Target, an acyl-CoA thioesterase from Streptomyces phaeochromogenes: MSESVDYGVLIPLDVYFDDLDPYGMLHNGRYTVMVERAWNMYAFSLGFGASDEAMPTHYVVKAVTIVFNLPVTGNREIAVHLWTERVGRTSATTGFRVCSHDGSSTYAHGTRTIVNVSRETMRPTEWSEDHRAGFDRIQGPEA

Starting antibody Fv: VH: EVQLVESGGNLVQPGGSLRLSCEVSGFTVSSYLMSWVRQAPGQGLEWLSIIFRTGRTYYAESVKDRFTISRPDSKNTLYLQMNSLRAEDTGTYFCARIPVYLSQAMSVWGQGTTVTVSS VL: DIQMTQSPSSLSASVGDRVTITCQASQDNKYSLNWYQQKPGKAPKLLIYGADSLETGVSSKFSGSGSGTHFTLTISSLQPEDIATYYCQQVPASPSSFGGGTKVEIK

The site spanned the target's V5 to I11 stretch, helical patches around Y42 and R137, and the tail from Q139. Antibody residues are marked heavy or light and numbered sequentially along each chain; unmarked residues are the target's. All structures and binding effects came from computation, with nothing measured.

## Mutant 1

With heavy Q104->F included, the binder was predicted to fall far short of the starting design. This CDR-H3 glutamine had hydrogen-bonded to R137, which phenylalanine's ring cannot do. The mutant had no reliable pose, leaving the cause uncertain.

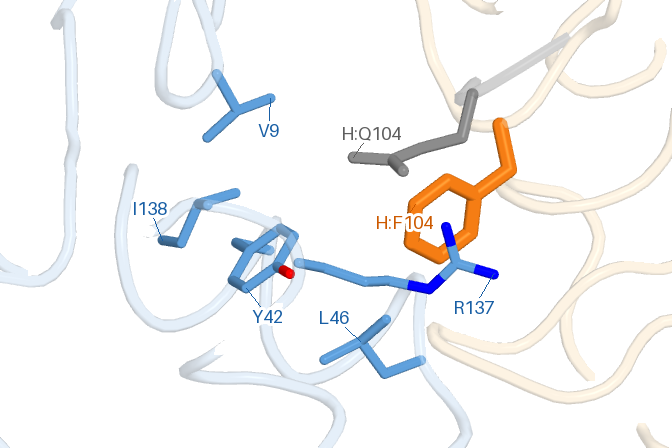
Heavy Q104->F overlaid on the earlier pose near V9, Y42 and R137, with the old side chain gray, the new one orange and target residues blue. Each close-up shows one of several predicted models, with close polar atoms joined by dashes; the discussion ignores those that don't recur across predictions.

## Mutant 2

Introducing heavy V100->T and A105->Y gave a steep decline in predicted binding. In CDR-H3, the valine had lain along V5 to G8, while the alanine made no lasting contact. No trustworthy pose emerged to explain the decline.

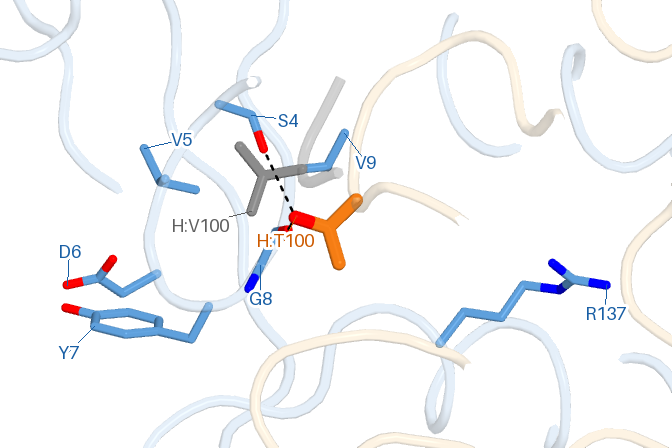
Heavy V100->T beside target V5 to V9.

## Mutant 3

Heavy V100->T alone produced much weaker predicted binding, again without a dependable pose. Swapping a methyl for a hydroxyl was enough, perhaps because the polar group found no partner in this version of the loop.

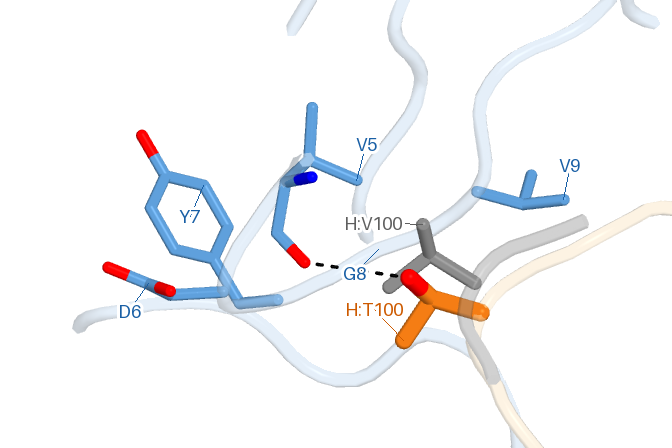
Heavy V100->T with target V5, D6, Y7, G8 and V9.

## Mutant 4

With heavy Y101->D, the binder was predicted to outbind the starting design. The CDR-H3 tyrosine had only grazed V9 and L10; aspartate rested against M1. Heavy V100 moved from V5 and Y7 to V9, and heavy R53 switched its hydrogen bond from the Q139 backbone to that of G8. Shedding an underused ring may have let the loop resettle. This became the best design so far.

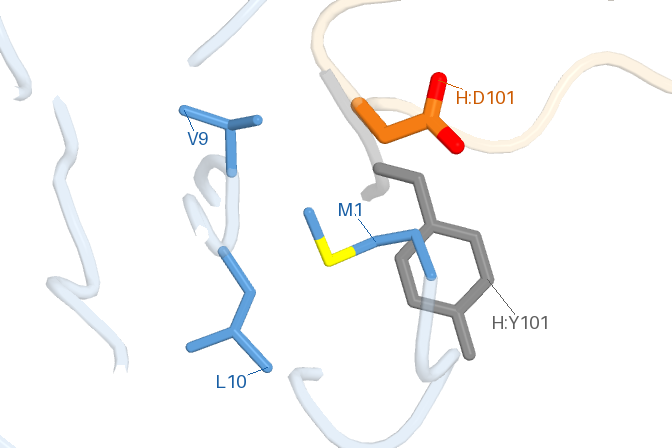
Heavy Y101->D near target M1, V9 and L10.

## Mutant 5

Adding heavy P99->S, V100->T and A105->Y improved predicted binding, and all three were kept. Heavy T100 lay along V5 to G8, hydrogen-bonded to the V5 backbone and paired backbone to backbone with L10. Serine gave up proline's contact with E3, which tyrosine just brushed. Unlike in mutant 2, heavy S99 and D101 were present, so threonine probably depended on the surrounding loop.

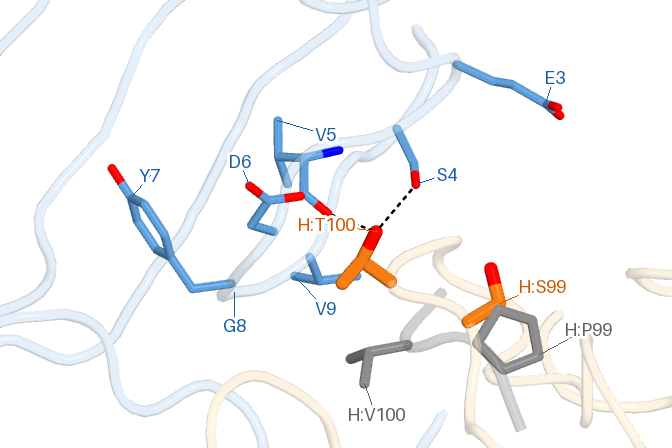
Heavy V100->T and P99->S along target E3 to V9.

## Mutant 6

Heavy I50->V with light Q27->D produced far weaker predicted binding than the best design so far. The original residues had only skimmed the target, heavy I50 at R137 and light Q27 at L46 and G47. With no convincing pose, the contacts could not explain the loss.

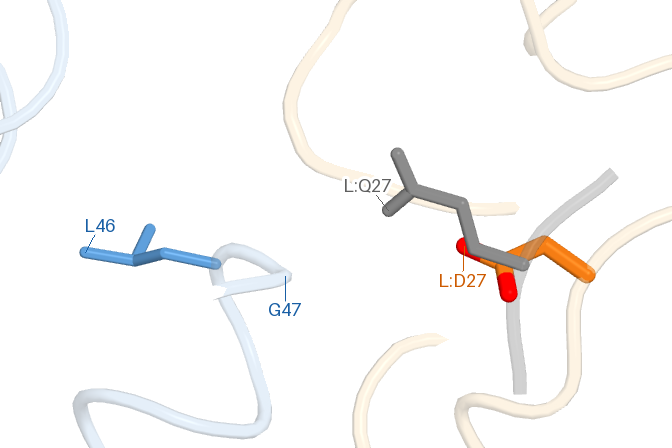
Light Q27->D near target L46 and G47.

## Mutant 7

Carrying heavy L33->E, light Y31->M and light S94->T, the binder was expected to underperform badly. Glutamate formed a salt bridge with R137, but methionine lost the tyrosine's packing against M41, F44 and S45; threonine stayed peripheral. The pose shifted, and heavy R56 lost its salt bridge to D136. The new charge pair apparently could not offset these losses.

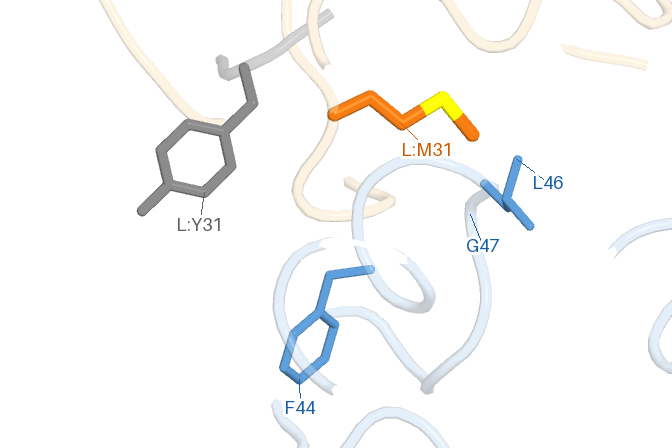
Light Y31->M near target F44, L46 and G47, with the old binder overlaid on the new pose.

## Mutant 8

Introducing heavy Q104->F with light P95->G improved predicted binding, and both were carried forward. Phenylalanine traded the hydrogen bond to R137 for packing against V9, Y42 and R137, a fairly greasy setting suited to a ring. Light G95 made no steady contact but may have loosened CDR-L3, where the light P92 backbone gained a hydrogen bond to R137. Given mutant 1, phenylalanine's effect seemed to depend on context.

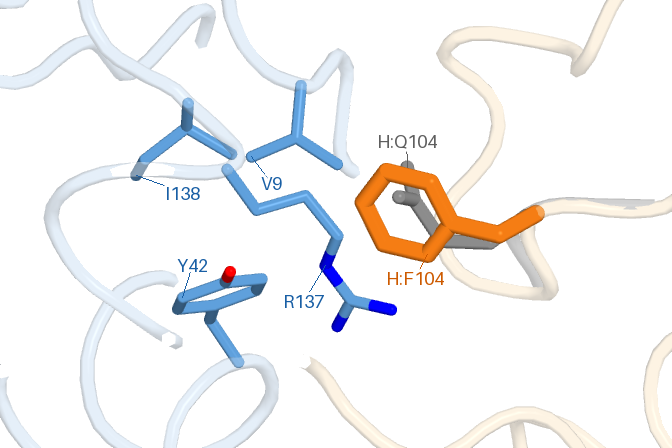
Heavy Q104->F among target V9, Y42, R137 and I138.

## Mutant 9

Heavy S31->Y, heavy T54->R and light N29->M produced tighter predicted binding, giving a new best design so far. In CDR-H2, threonine had contacted Q139; the longer arginine also reached E142 and hydrogen-bonded to the G140 and P141 backbones. Methionine exchanged a hydrogen bond to the S45 backbone for hydrophobic contact with L46. Heavy Y31 hardly met D6. Arginine looked the likeliest contributor, though it was never tested alone.

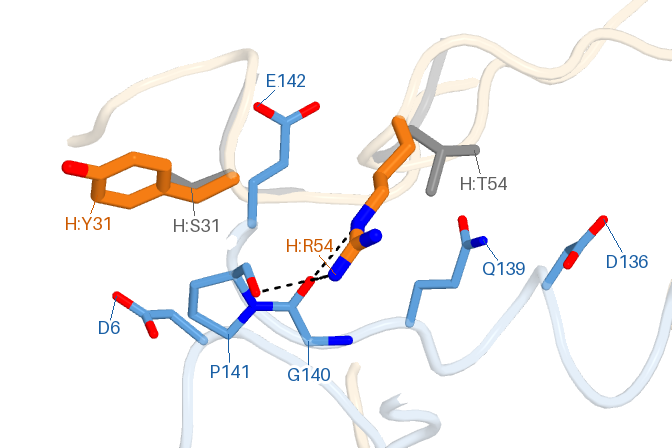
Heavy T54->R and S31->Y with target D6 and Q139 to E142.

## Mutant 10

With heavy F104->Q, the binder was predicted to track the best design so far closely, and phenylalanine stayed. Glutamine regained the hydrogen bond to R137 while giving up V9, Y42 and I138. Polar bonding and ring packing seemed interchangeable by now, so phenylalanine could not simply be credited for mutant 8.

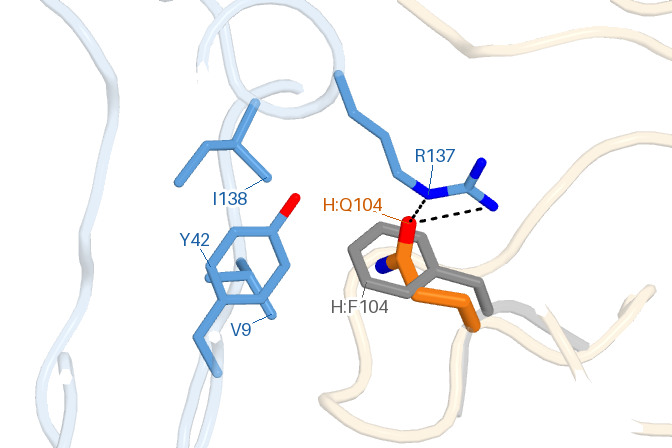
Heavy F104->Q among target V9, Y42, R137 and I138.

## Mutant 11

Introducing heavy F52->W and Y58->F in CDR-H2 lowered predicted binding. Tryptophan kept D136 and R137 and added A133, which heavy position 58 no longer touched. The light V91 backbone also lost its hydrogen bond to R137. Extra bulk or the missing hydroxyl may have disturbed the fit on this helix.

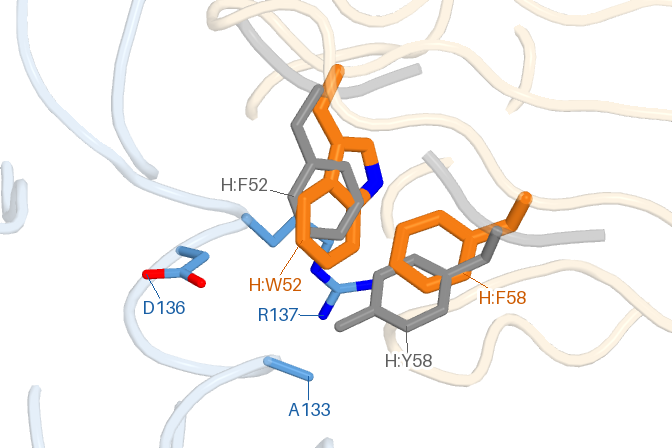
Heavy F52->W and Y58->F against target A133, D136 and R137.

## Mutant 12

Heavy L33->N with T100->F produced weaker predicted binding. Asparagine replaced leucine's packing on R137 with a hydrogen bond to its backbone. Phenylalanine kept V5 to Y7 and the pairing with L10, but had no hydroxyl for the V5 backbone. Either trade could have been responsible.

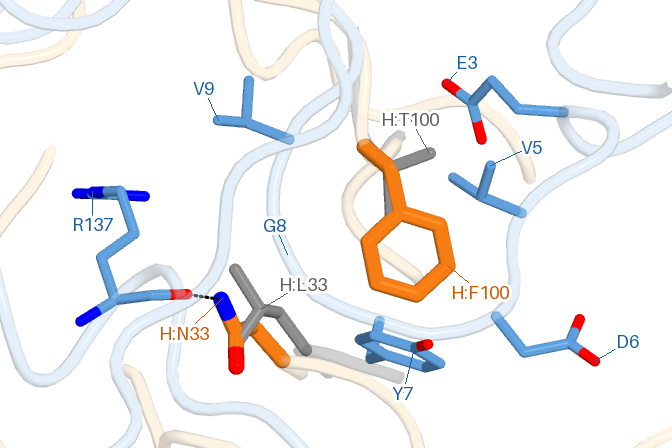
Heavy T100->F and L33->N with target V5 to V9 and R137.

## Mutant 13

With heavy L102->F and light S32->Y, the binder was expected to trail the best design so far. Phenylalanine retained I11, M41, Y42 and S45 but lost V9. Tyrosine leaned on S45 in place of serine's hydrogen bond to that backbone, and light Y31 came away from M41 and F44. The larger rings probably crowded this patch.

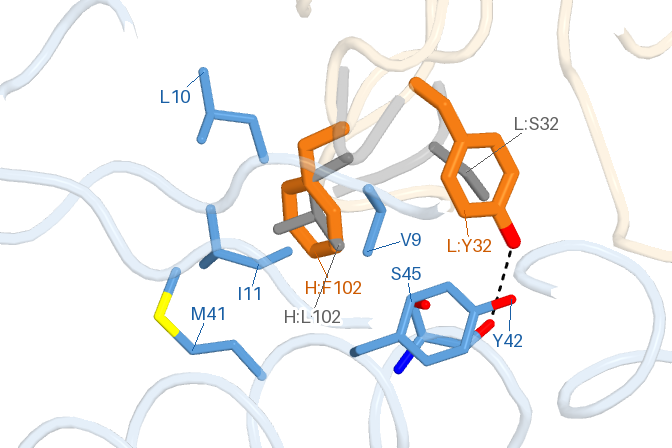
Heavy L102->F and light S32->Y near target V9, I11, M41, Y42 and S45.

## Mutant 14

Introducing heavy Y31->P brought no real shift in predicted binding, and it was not kept. Proline sat closer against D6, while heavy R53 lost its hydrogen bond to the D6 backbone. This CDR-H1 position appeared not to need tyrosine.

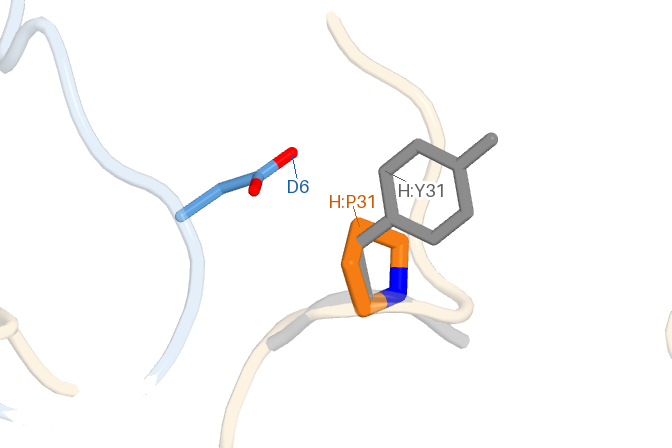
Heavy Y31->P beside target D6.

## Mutant 15

Heavy R56->Y, heavy Y58->L and light Y31->K produced much weaker predicted binding. Heavy Y56 still touched D136 but could not replace arginine's salt bridges to E129 and D136. Leucine lost A133, and lysine abandoned M41, F44 and S45. Charge pairing and aromatic packing disappeared together, so neither could take all the blame.

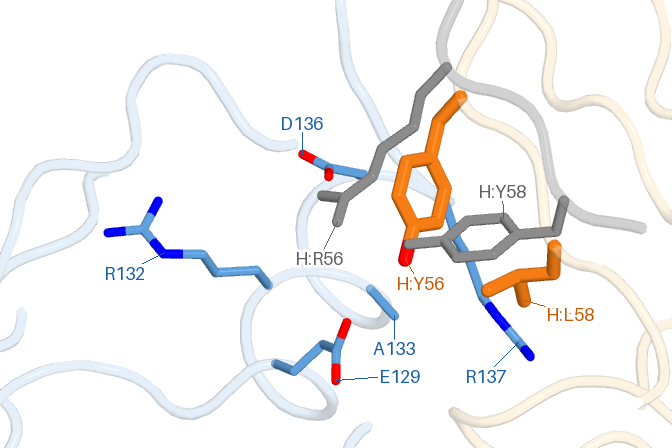
Heavy R56->Y and Y58->L facing target E129, A133 and D136.

## Mutant 16

With light D28->Y, predicted binding stayed about level, and aspartate was retained. It had only grazed F44 and G47 from CDR-L1. Tyrosine reached A50, but light Y31 lost F44, possibly cancelling any benefit.

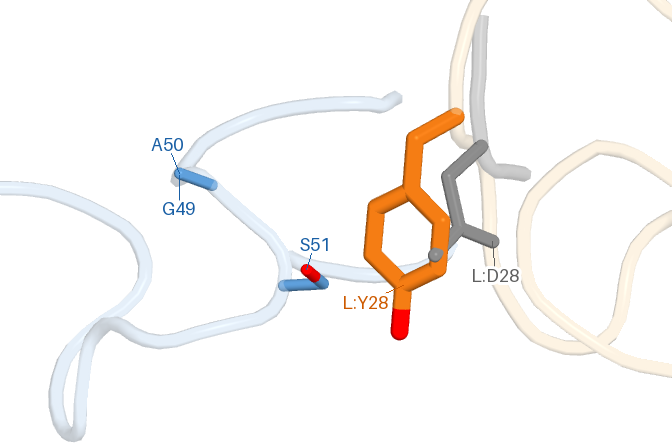
Light D28->Y near target G49, A50 and S51.

## Mutant 17

Introducing heavy R54->E, R56->G and F104->Y caused a sharp decline in predicted binding. Glutamate kept only Q139, losing the tail's backbone hydrogen bonds and bringing like charge toward E142. Glycine removed the salt bridges to E129 and D136. Tyrosine preserved most of phenylalanine's contacts, missing I138, so the lost arginines were the likelier cause.

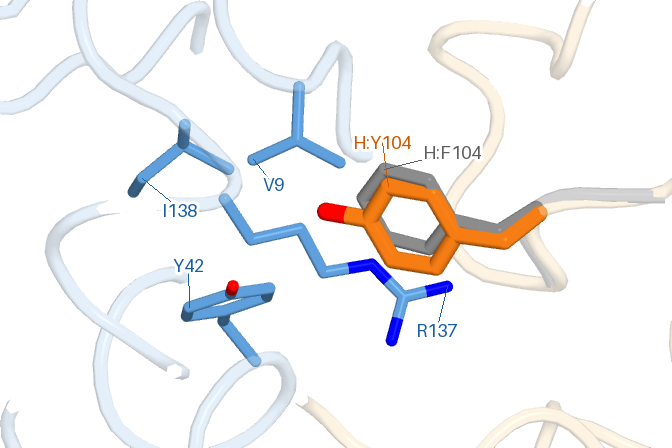
Heavy F104->Y among target V9, Y42, R137 and I138.

## What the predictions favored

Mutant 9 was the best overall, with a confidently modelled interface and far better predicted binding than the start. It carried heavy S31->Y, T54->R, P99->S, V100->T, Y101->D, Q104->F and A105->Y, plus light N29->M and P95->G.

Final sequence: VH: EVQLVESGGNLVQPGGSLRLSCEVSGFTVSYYLMSWVRQAPGQGLEWLSIIFRRGRTYYAESVKDRFTISRPDSKNTLYLQMNSLRAEDTGTYFCARISTDLSFYMSVWGQGTTVTVSS VL: DIQMTQSPSSLSASVGDRVTITCQASQDMKYSLNWYQQKPGKAPKLLIYGADSLETGVSSKFSGSGSGTHFTLTISSLQPEDIATYYCQQVPASGSSFGGGTKVEIK

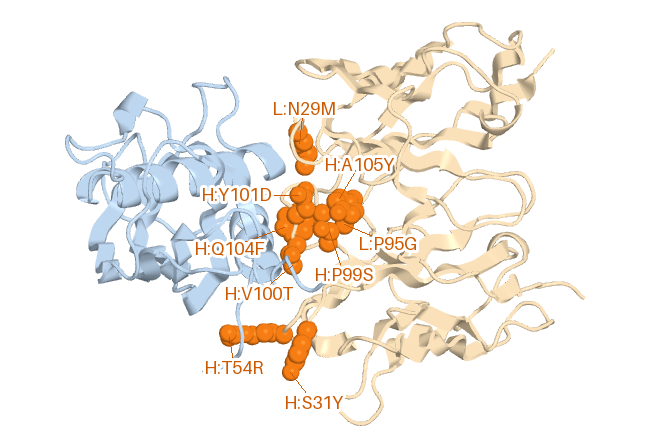
The final complex, with the target pale blue, the binder pale orange and changed side chains as orange spheres.

The predictions favored arginines at heavy 54 and 56, facing the target's tail and acidic E129 and D136. Around R137, they favored heavy L33 and F52 for packing, CDR-L3 backbone hydrogen bonds, and, in the final background, phenylalanine or glutamine at heavy 104. The hydrophobic patch around M41 and Y42 suited heavy L102 and light Y31, with a small light S32 bonding to the S45 backbone. Along V5 to L10, heavy T100 fitted when accompanied by heavy S99 and D101. Heavy 31 and light 28 tolerated the swaps tried.

Designs fared worse in the predictions when they removed those arginines, replaced light Y31, made heavy 33 polar, or enlarged heavy 52 or 102. Those changes all came in combinations, so each warning is tentative. Heavy 100 and 104 showed that a change disfavored in one background could belong to a better design in another.